Q: What is the target, and how does the starting design sit against it?

Target sequence: MERFLSIPWMEAYAAHCSADEALAAALKGFNASIEYGWLDTDYPNVYLTLVNGLPHGVTETLPKKAQLRVHASRETWMRIHQRELSGKKAFLTQQLQFRGSMLTLLKYMDPFNATFRRMGDIPANF

Starting binder: MSEEKKEELKEKMAEKEEEFKRIMKKLDKDYPDEAKERLRRRVKEEMKRELEELEEELEEEEEEE

Co-folded model of the target and the binder:
Amino acid sequence: MERFLSIPWMEAYAAHCSADEALAAALKGFNASIEYGWLDTDYPNVYLTLVNGLPHGVTETLPKKAQLRVHASRETWMRIHQRELSGKKAFLTQQLQFRGSMLTLLKYMDPFNATFRRMGDIPANF
Amino acid sequence: MSEEKKEELKEKMAEKEEEFKRIMKKLDKDYPDEAKERLRRRVKEEMKRELEELEEELEEEEEEE
């Protein structure tokens, strides 16, 4: 069992999401690196690069174009992983802190919310 | 070459305005009232910046003529 938002965890998570054909189709056209991080824990940020909605790499080193950034407390990430709190609701209540293009986030909100729900499919420790 | 670039910029501006309209409709339909105004304001500010950047590019192309 890997730590939530570790490189091996994120690699398993990204592969899991990309195997869902409907989700991959909904993310078609999306090109960015997404920073996933923590508000209250000393774990490193992890970066998932998507090219046309498909995973193109996971690093802990800041890529050239980390245009979207999401951060939450350990408790908030645990609630999202347990599906007690959706990613969309966490964003709307500001428990998930978002930095980046709001137009992009809102355009892809439904598939992003689905990817947050899929986090619970990949076992994690915190 | 300059005329083709100007038409491309005008098309990009029109596409951004249509995208903005779709997103604003989605906000009105699918989002709770307590978040709507905050999100609407953020979207308007971002759209304004993007359109201003395209308008500046268009002005530069027109000045070359």
């Amino acid at each position: 069992m890997e730590r939530f938002l570790s490189i091996p965890w994120m690699e398993a998570y990204a592969a899991h999401c990309s195997a869902d054909e409907a989700l991959a189709a909904a993310l078609k056209g999306f090109n960015a690196s997404i920073e996933y991080g923590w508000l209250d824990t000393d774990y490193p940020n992890v970066y998932l690069t998507l090219v046309n909605g498909l995973p193109h790499g996971v690093t802990e080193t800041l890529p050239k174009k980390a245009q979207l950034r999401v951060h939450a407390s350990r408790e908030t990430w645990m609630r999202i992983h347990q599906r007690e709190l959706s990613g969309k609701k966490a964003f709307l209540t500001q428990q998930l802190q978002f930095r980046g293009s709001m137009l992009t986030l809102l355009k892809y909100m439904d598939p992003f919310n689905a990817t947050f729900r899929r986090m619970g499919d990949i076992p994690a420790n915190f | 070459m300059s005329e083709e670039k100007k038409e491309e910029l005008k098309e990009k501006m029109a596409e951004k305005e249509e995208e903005f309209k779709r997103i604003m409709k989605k906000l009105d339909k699918d989002y709770p009232d307590e978040a709507k105004e905050r999100l609407r304001r953020r979207v308007k500010e971002e759209m304004k910046r993007e359109l201003e950047e395209l308008e500046e590019e268009l002005e530069e192309e027109e000045e070359e003529e």

A: The target is an SCP2 sterol-binding domain-containing protein from Acidithiobacillus. All structures and outcomes here come from prediction, with no affinity measured. The minibinder has 65 residues, so higher numbers belong to the target.

Two binder helices and their connecting loop cover a largely hydrophobic patch: target F91, L92, M102, L103 and L106. Binder I23, L27, Y31, P32, L39, V43 and M47 supply nonpolar contacts, while K26, R38 and E46 hydrogen-bond to the target backbone. This design is the first incumbent, the best so far, against which a mutant is judged.

Q: What about K26→S/E46→R/M47→R? K26 bonds to the L106 backbone, E46 to S101 and the M102 and L103 backbone, and M47 touches L103.

A: The mutant is computed to be strongly unfavorable, with no reliable pose. Arginine cannot accept hydrogen bonds as glutamate does, and positive charge may suit L103 poorly, though no substitution is isolated.

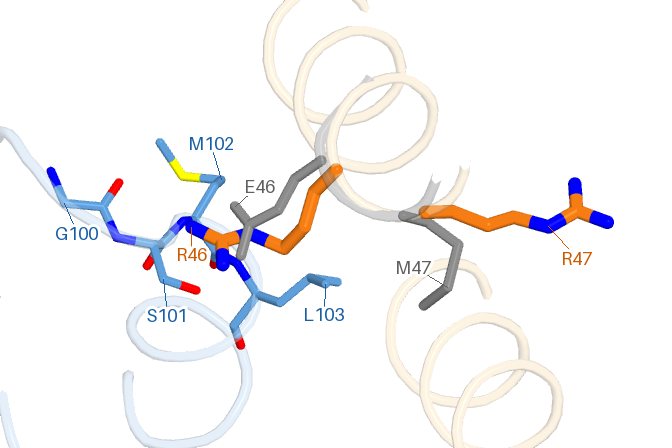
E46→R/M47→R overlaid on the earlier pose near target S101, M102 and L103, with old side chains gray, new ones orange and target residues blue. Dashes in these pictures mark polar contacts in a single prediction; the text goes by what most predictions agree on, which may be fewer bonds.

Q: I23 lies against target L103 and L106. What does I23→Y do?

A: It is computed to be neutral, so I23 stays. Tyrosine keeps both leucines and reaches K107, suggesting room for a ring but little reward.

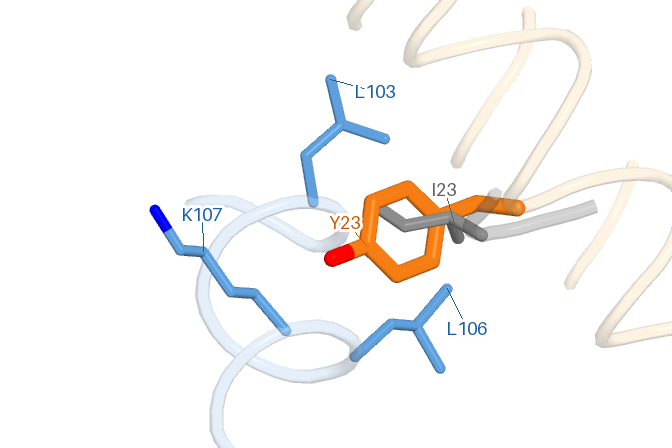
I23→Y with target L103, L106 and K107.

Q: And R42→K/E46→R/M47→H? R42 rests on target M102, E46 bonds around S101, and M47 meets L103.

A: This is computed to be very unfavorable, and no dependable pose emerges. E46→R is again a suspect, and again has company.

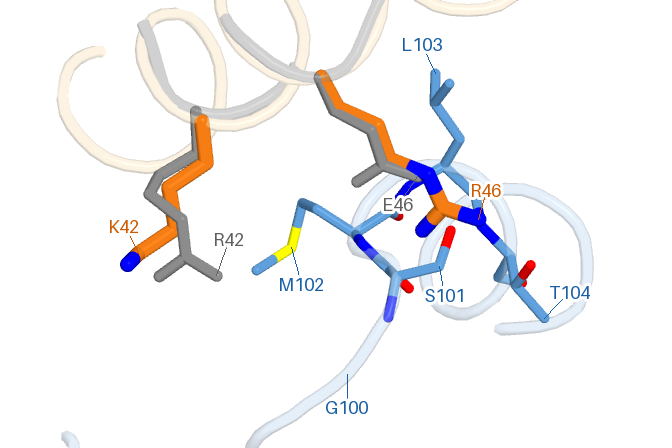
E46→R/R42→K overlaid on the earlier pose near target G100 through T104.

Q: V43 contacts target M102 and L103. How does V43→S fare?

A: It is computed to be favorable and becomes the incumbent. Serine keeps L103, binder F20 joins it there, and E19 forms a salt bridge with K107, while K26 and L27 lose their L106 contacts. The smaller side chain may let the helices settle differently.

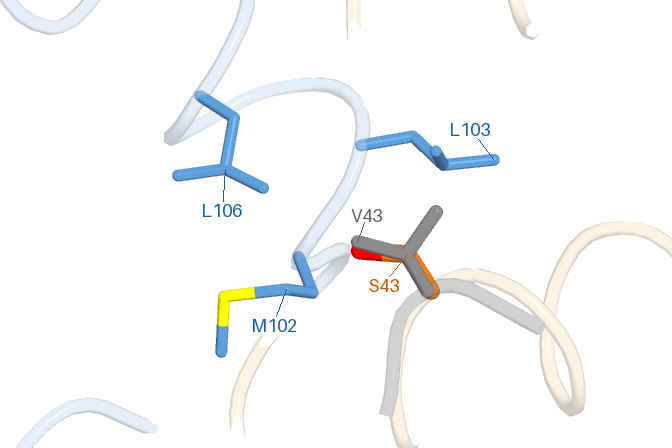
V43→S with target M102, L103 and L106.

Q: Consider K16→T/A35→F/E46→S. K16 has no steady contact, A35 grazes target L92, and E46 bonds around S101.

A: The set is computed to be markedly unfavorable. T16 reaches L103, F35 meets L92 and M109, and S46 touches M102, but the pose shifts. Losing E46's hydrogen bonds and the salt bridges to K107 and D110 probably outweighs those gains.

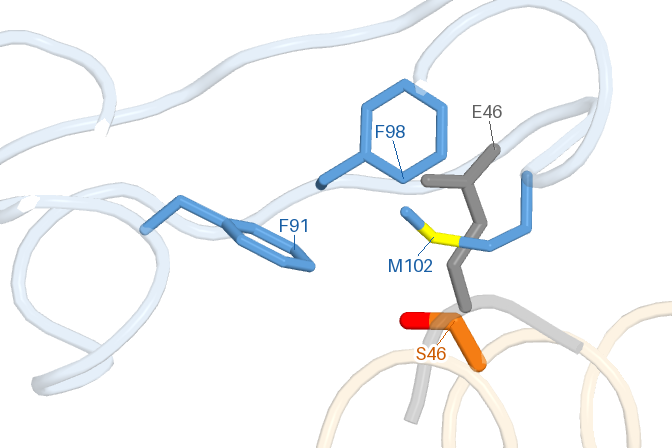
E46→S near target F91, F98 and M102, with the old binder overlaid on the new pose.

Q: What of K26→Y/D30→E/E50→T? In the incumbent, K26 pairs with target D110, D30 makes a backbone hydrogen bond with K88, and E50 brushes L103.

A: With no trustworthy pose, it is computed to be strongly unfavorable. Tyrosine cannot keep the charge pair, which may contribute.

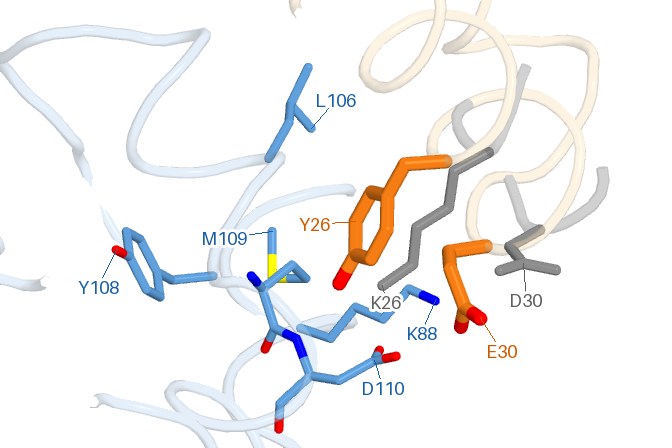
K26→Y/D30→E overlaid on the earlier pose near target K88, L106 and D110.

Q: How about E19→L/E46→S/M47→Y? E19 pairs with target K107, E46 bonds around S101, and M47 touches L103.

A: Together they are computed to be favorable, and all join the incumbent. L19 contacts L103 and K107, Y47 lies against L103, and S46 bonds to the M102 backbone. Binder E50 now bonds to S101, and R42 to the F98 backbone. Better cover for L103, with E50 taking over part of E46's role, may explain why serine succeeds in this setting.

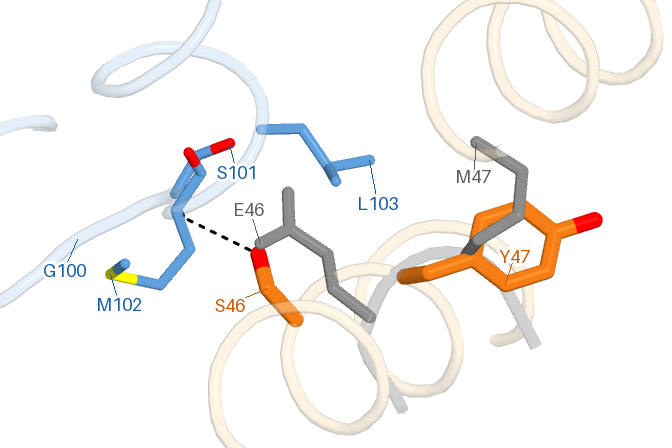
E46→S/M47→Y with target G100 through L103.

Q: And L39→F/S43→V/R49→Q? L39 sits against target F91, S43 skims M102, L103 and L106, and R49 grazes G100.

A: The result is computed to be heavily unfavorable. F39 adds L92 and M102, V43 still only skims the surface, and Q49 has no steady partner. Crowding is possible, particularly as valine undoes an earlier gain.

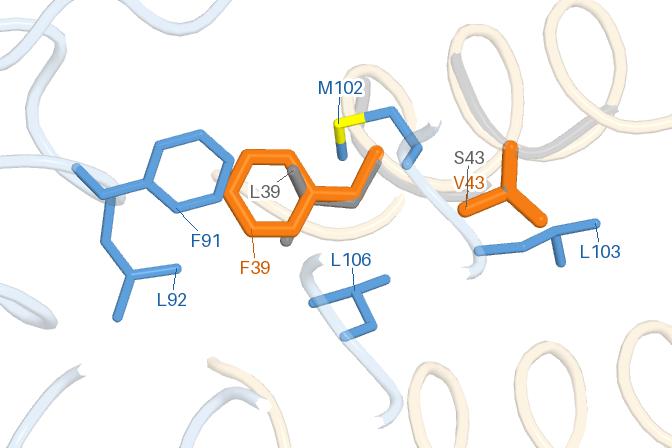
L39→F/S43→V with target F91, L92, M102, L103 and L106.

Q: Y31 lies across target K88, L92 and L106, R42 bonds to the F98 backbone, and E50 to S101. What happens with Y31→M/R42→I/E50→L?

A: It is computed to be very unfavorable and yields no convincing pose. The aromatic ring is gone, and neither isoleucine nor leucine can replace those side-chain hydrogen bonds.

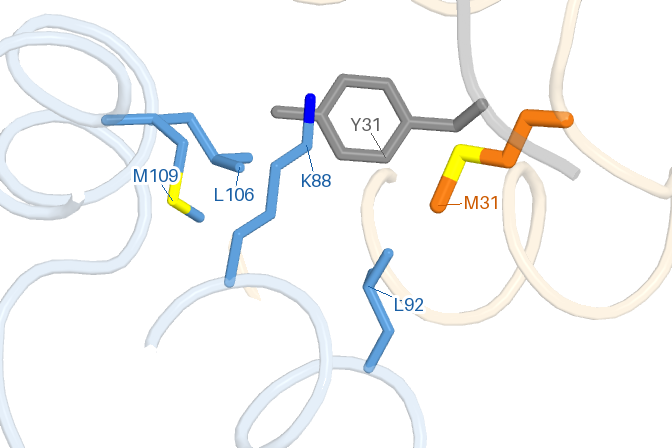
Y31→M overlaid on the earlier pose near target K88, L92, L106 and M109.

Q: What about L19→E/R49→Q/E50→K? L19 touches target L103 and K107, R49 brushes G100, and E50 bonds to S101.

A: This combination is computed to be sharply unfavorable. E19 restores the K107 salt bridge but gives up L103, and neither Q49 nor K50 holds a contact. The charge pair apparently cannot repay those losses.

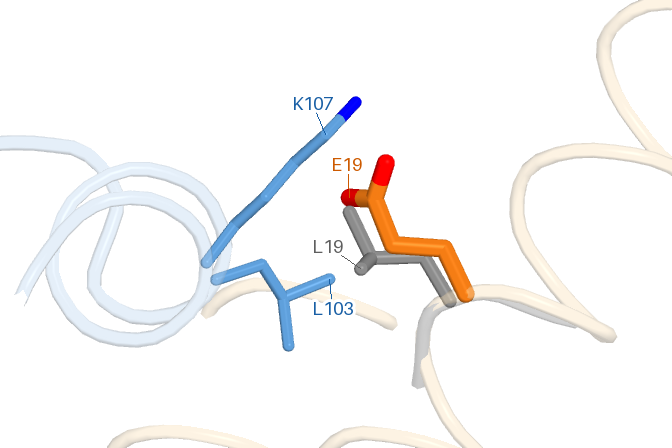
L19→E with target L103 and K107.

Q: And L19→F/R42→E/Y47→F? L19 and Y47 cover target L103, while R42 meets M102 and the F98 backbone.

A: The change is computed to be strongly unfavorable. Both phenylalanines retain their predecessors' partners, and E42 still touches M102. The F98 bond disappears, a plausible cause, since glutamate cannot donate to a backbone carbonyl.

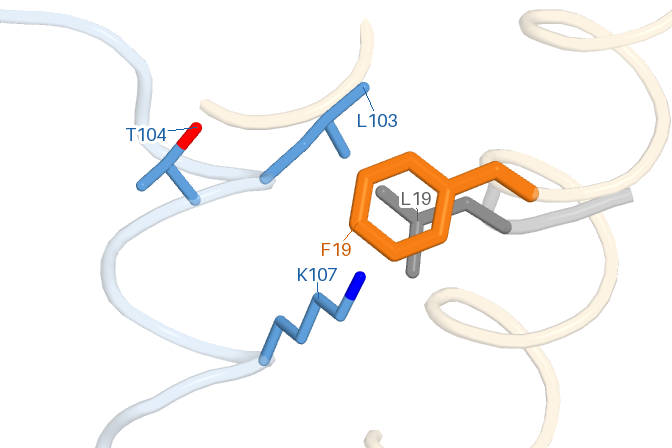
L19→F with target L103, T104 and K107.

Q: How does A35→M/R38→K/E50→Q do? A35 grazes target L92, R38 bonds to its backbone and touches Q94, and E50 bonds to S101.

A: No reliable pose is found, and the mutant is computed to be very unfavorable. Lysine and glutamine look conservative, but these bonds may depend on arginine's reach or glutamate's charge.

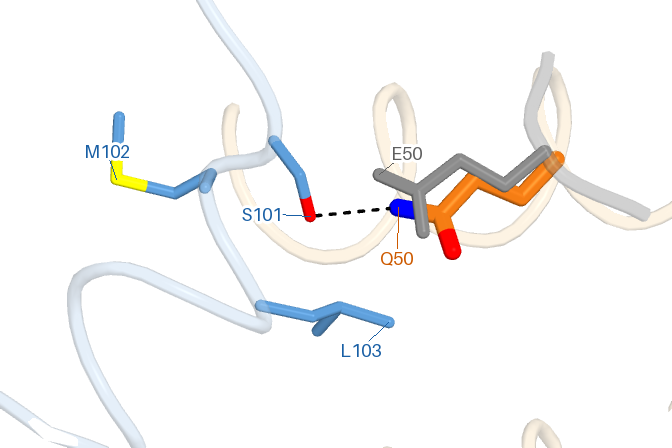
E50→Q with target S101, M102 and L103.

Q: What of L27→I/P32→S/E50→D? The old residues contact target L106, L92 and S101, respectively.

A: It is computed to be markedly unfavorable. I27 keeps L106 and D50 still bonds to S101, though with less contact. S32 leaves L92, and binder Y31 loses L106. Removing proline may loosen the loop.

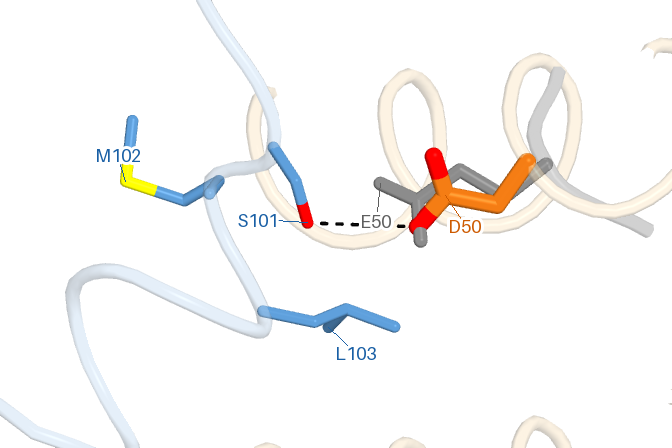
E50→D with target S101, M102 and L103.

Q: R38 and R42 bond to the target backbone at L92 and F98, and Y47 covers L103. What about R38→Y/R42→I/Y47→I?

A: The outcome is computed to be severely unfavorable, without a credible pose. Losing both arginines probably removes bonds that orient the second helix.

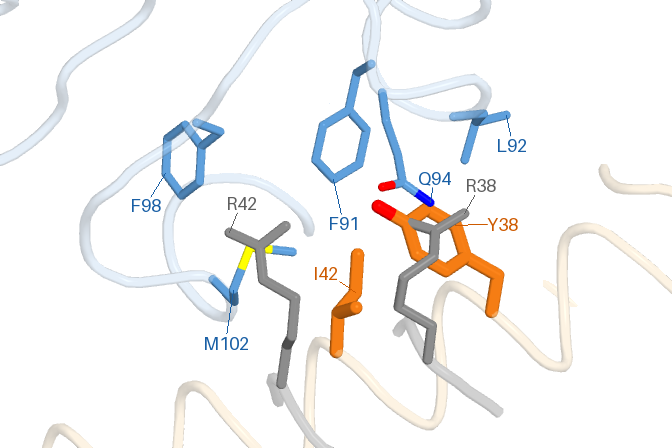
R38→Y/R42→I with target F91, L92, Q94, F98 and M102.

Q: And L9→I/A35→F/E64→K? L9 and E64 have no steady target contact, and A35 just brushes L92.

A: This mutant is computed to be favorable and takes over as incumbent. F35 rests against L92, while binder P32 loses that contact. I9 and K64 remain uninvolved, so the ring is the likeliest contributor, although it is not isolated and earlier belonged to an unfavorable set.

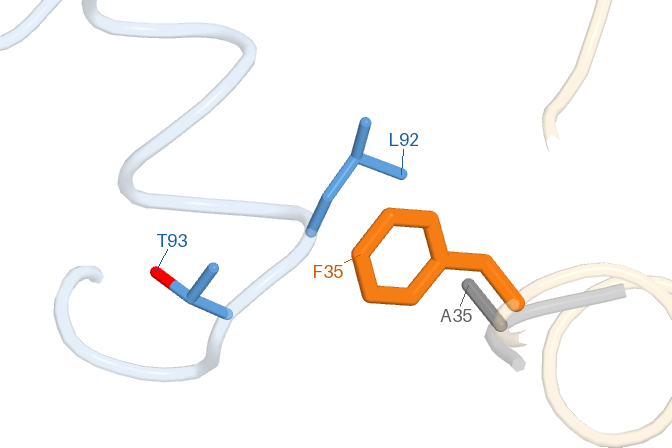
A35→F with target L92 and T93.

Q: Consider L19→V/Y47→F/E50→M. L19 and Y47 touch target L103, and E50 bonds to S101.

A: The trio is computed to be strongly unfavorable, and its pose is uncertain. Valine has less reach, phenylalanine lacks the hydroxyl, and methionine is a poor hydrogen-bond partner; any could matter.

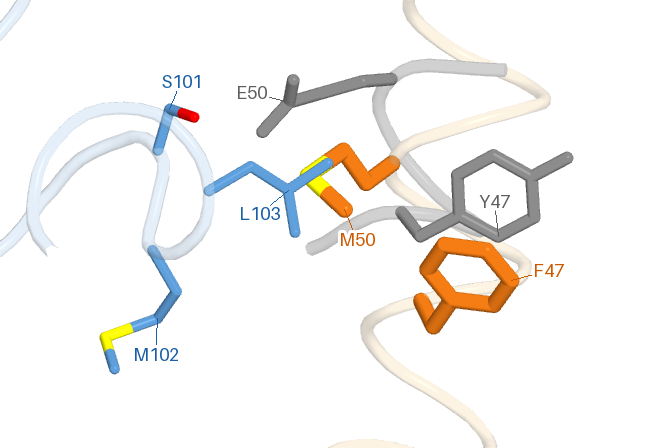
E50→M/Y47→F overlaid on the earlier pose near target S101, M102 and L103.

Q: D33 has no steady target contact. What does D33→E do?

A: It is computed to be neutral and is not kept. E33 also lacks a partner, and a new contact between binder L39 and target L92 brings no clear gain.

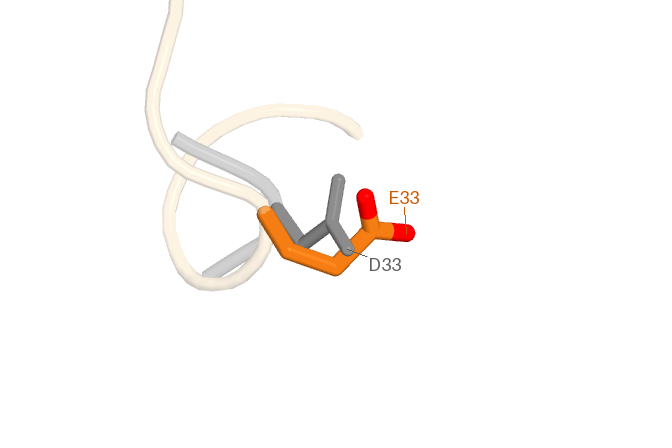
D33→E, with no target residue close enough to draw.

Q: Which design comes out best overall?

A: The one carrying L9→I/E19→L/A35→F/V43→S/E46→S/M47→Y/E64→K. It is computed to be far more favorable than the start, with a confidently predicted interface.

Final binder: MSEEKKEEIKEKMAEKEELFKRIMKKLDKDYPDEFKERLRRRSKESYKRELEELEEELEEEEEKE

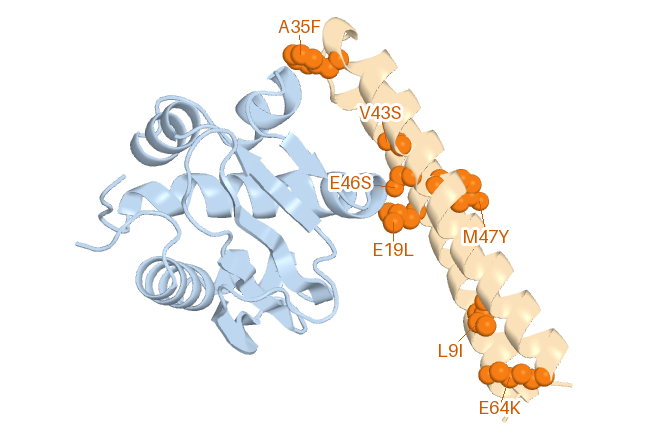
The final complex, with the target pale blue, the binder pale orange and side chains differing from the start as orange spheres.

Q: What does this target want from a binder?

A: The predictions favor nonpolar cover for its exposed leucines: binder L19, F20, I23 and Y47 around L103, I23 and L27 at L106, and Y31 and F35 at L92, with L39 against F91. They prefer small serine to valine at binder position 43.

They also favor polar anchors at the rim: K26, R38 and R42 bonding to the target backbone at L106, L92 and F98, and S46 at M102 alongside E50 at S101. Every mutant replacing K26, R38, R42 or E50 is computed to be much worse, though always with other substitutions present. The predictions argue against disturbing those anchors, placing arginine at 46, or trading L103 cover for a salt bridge.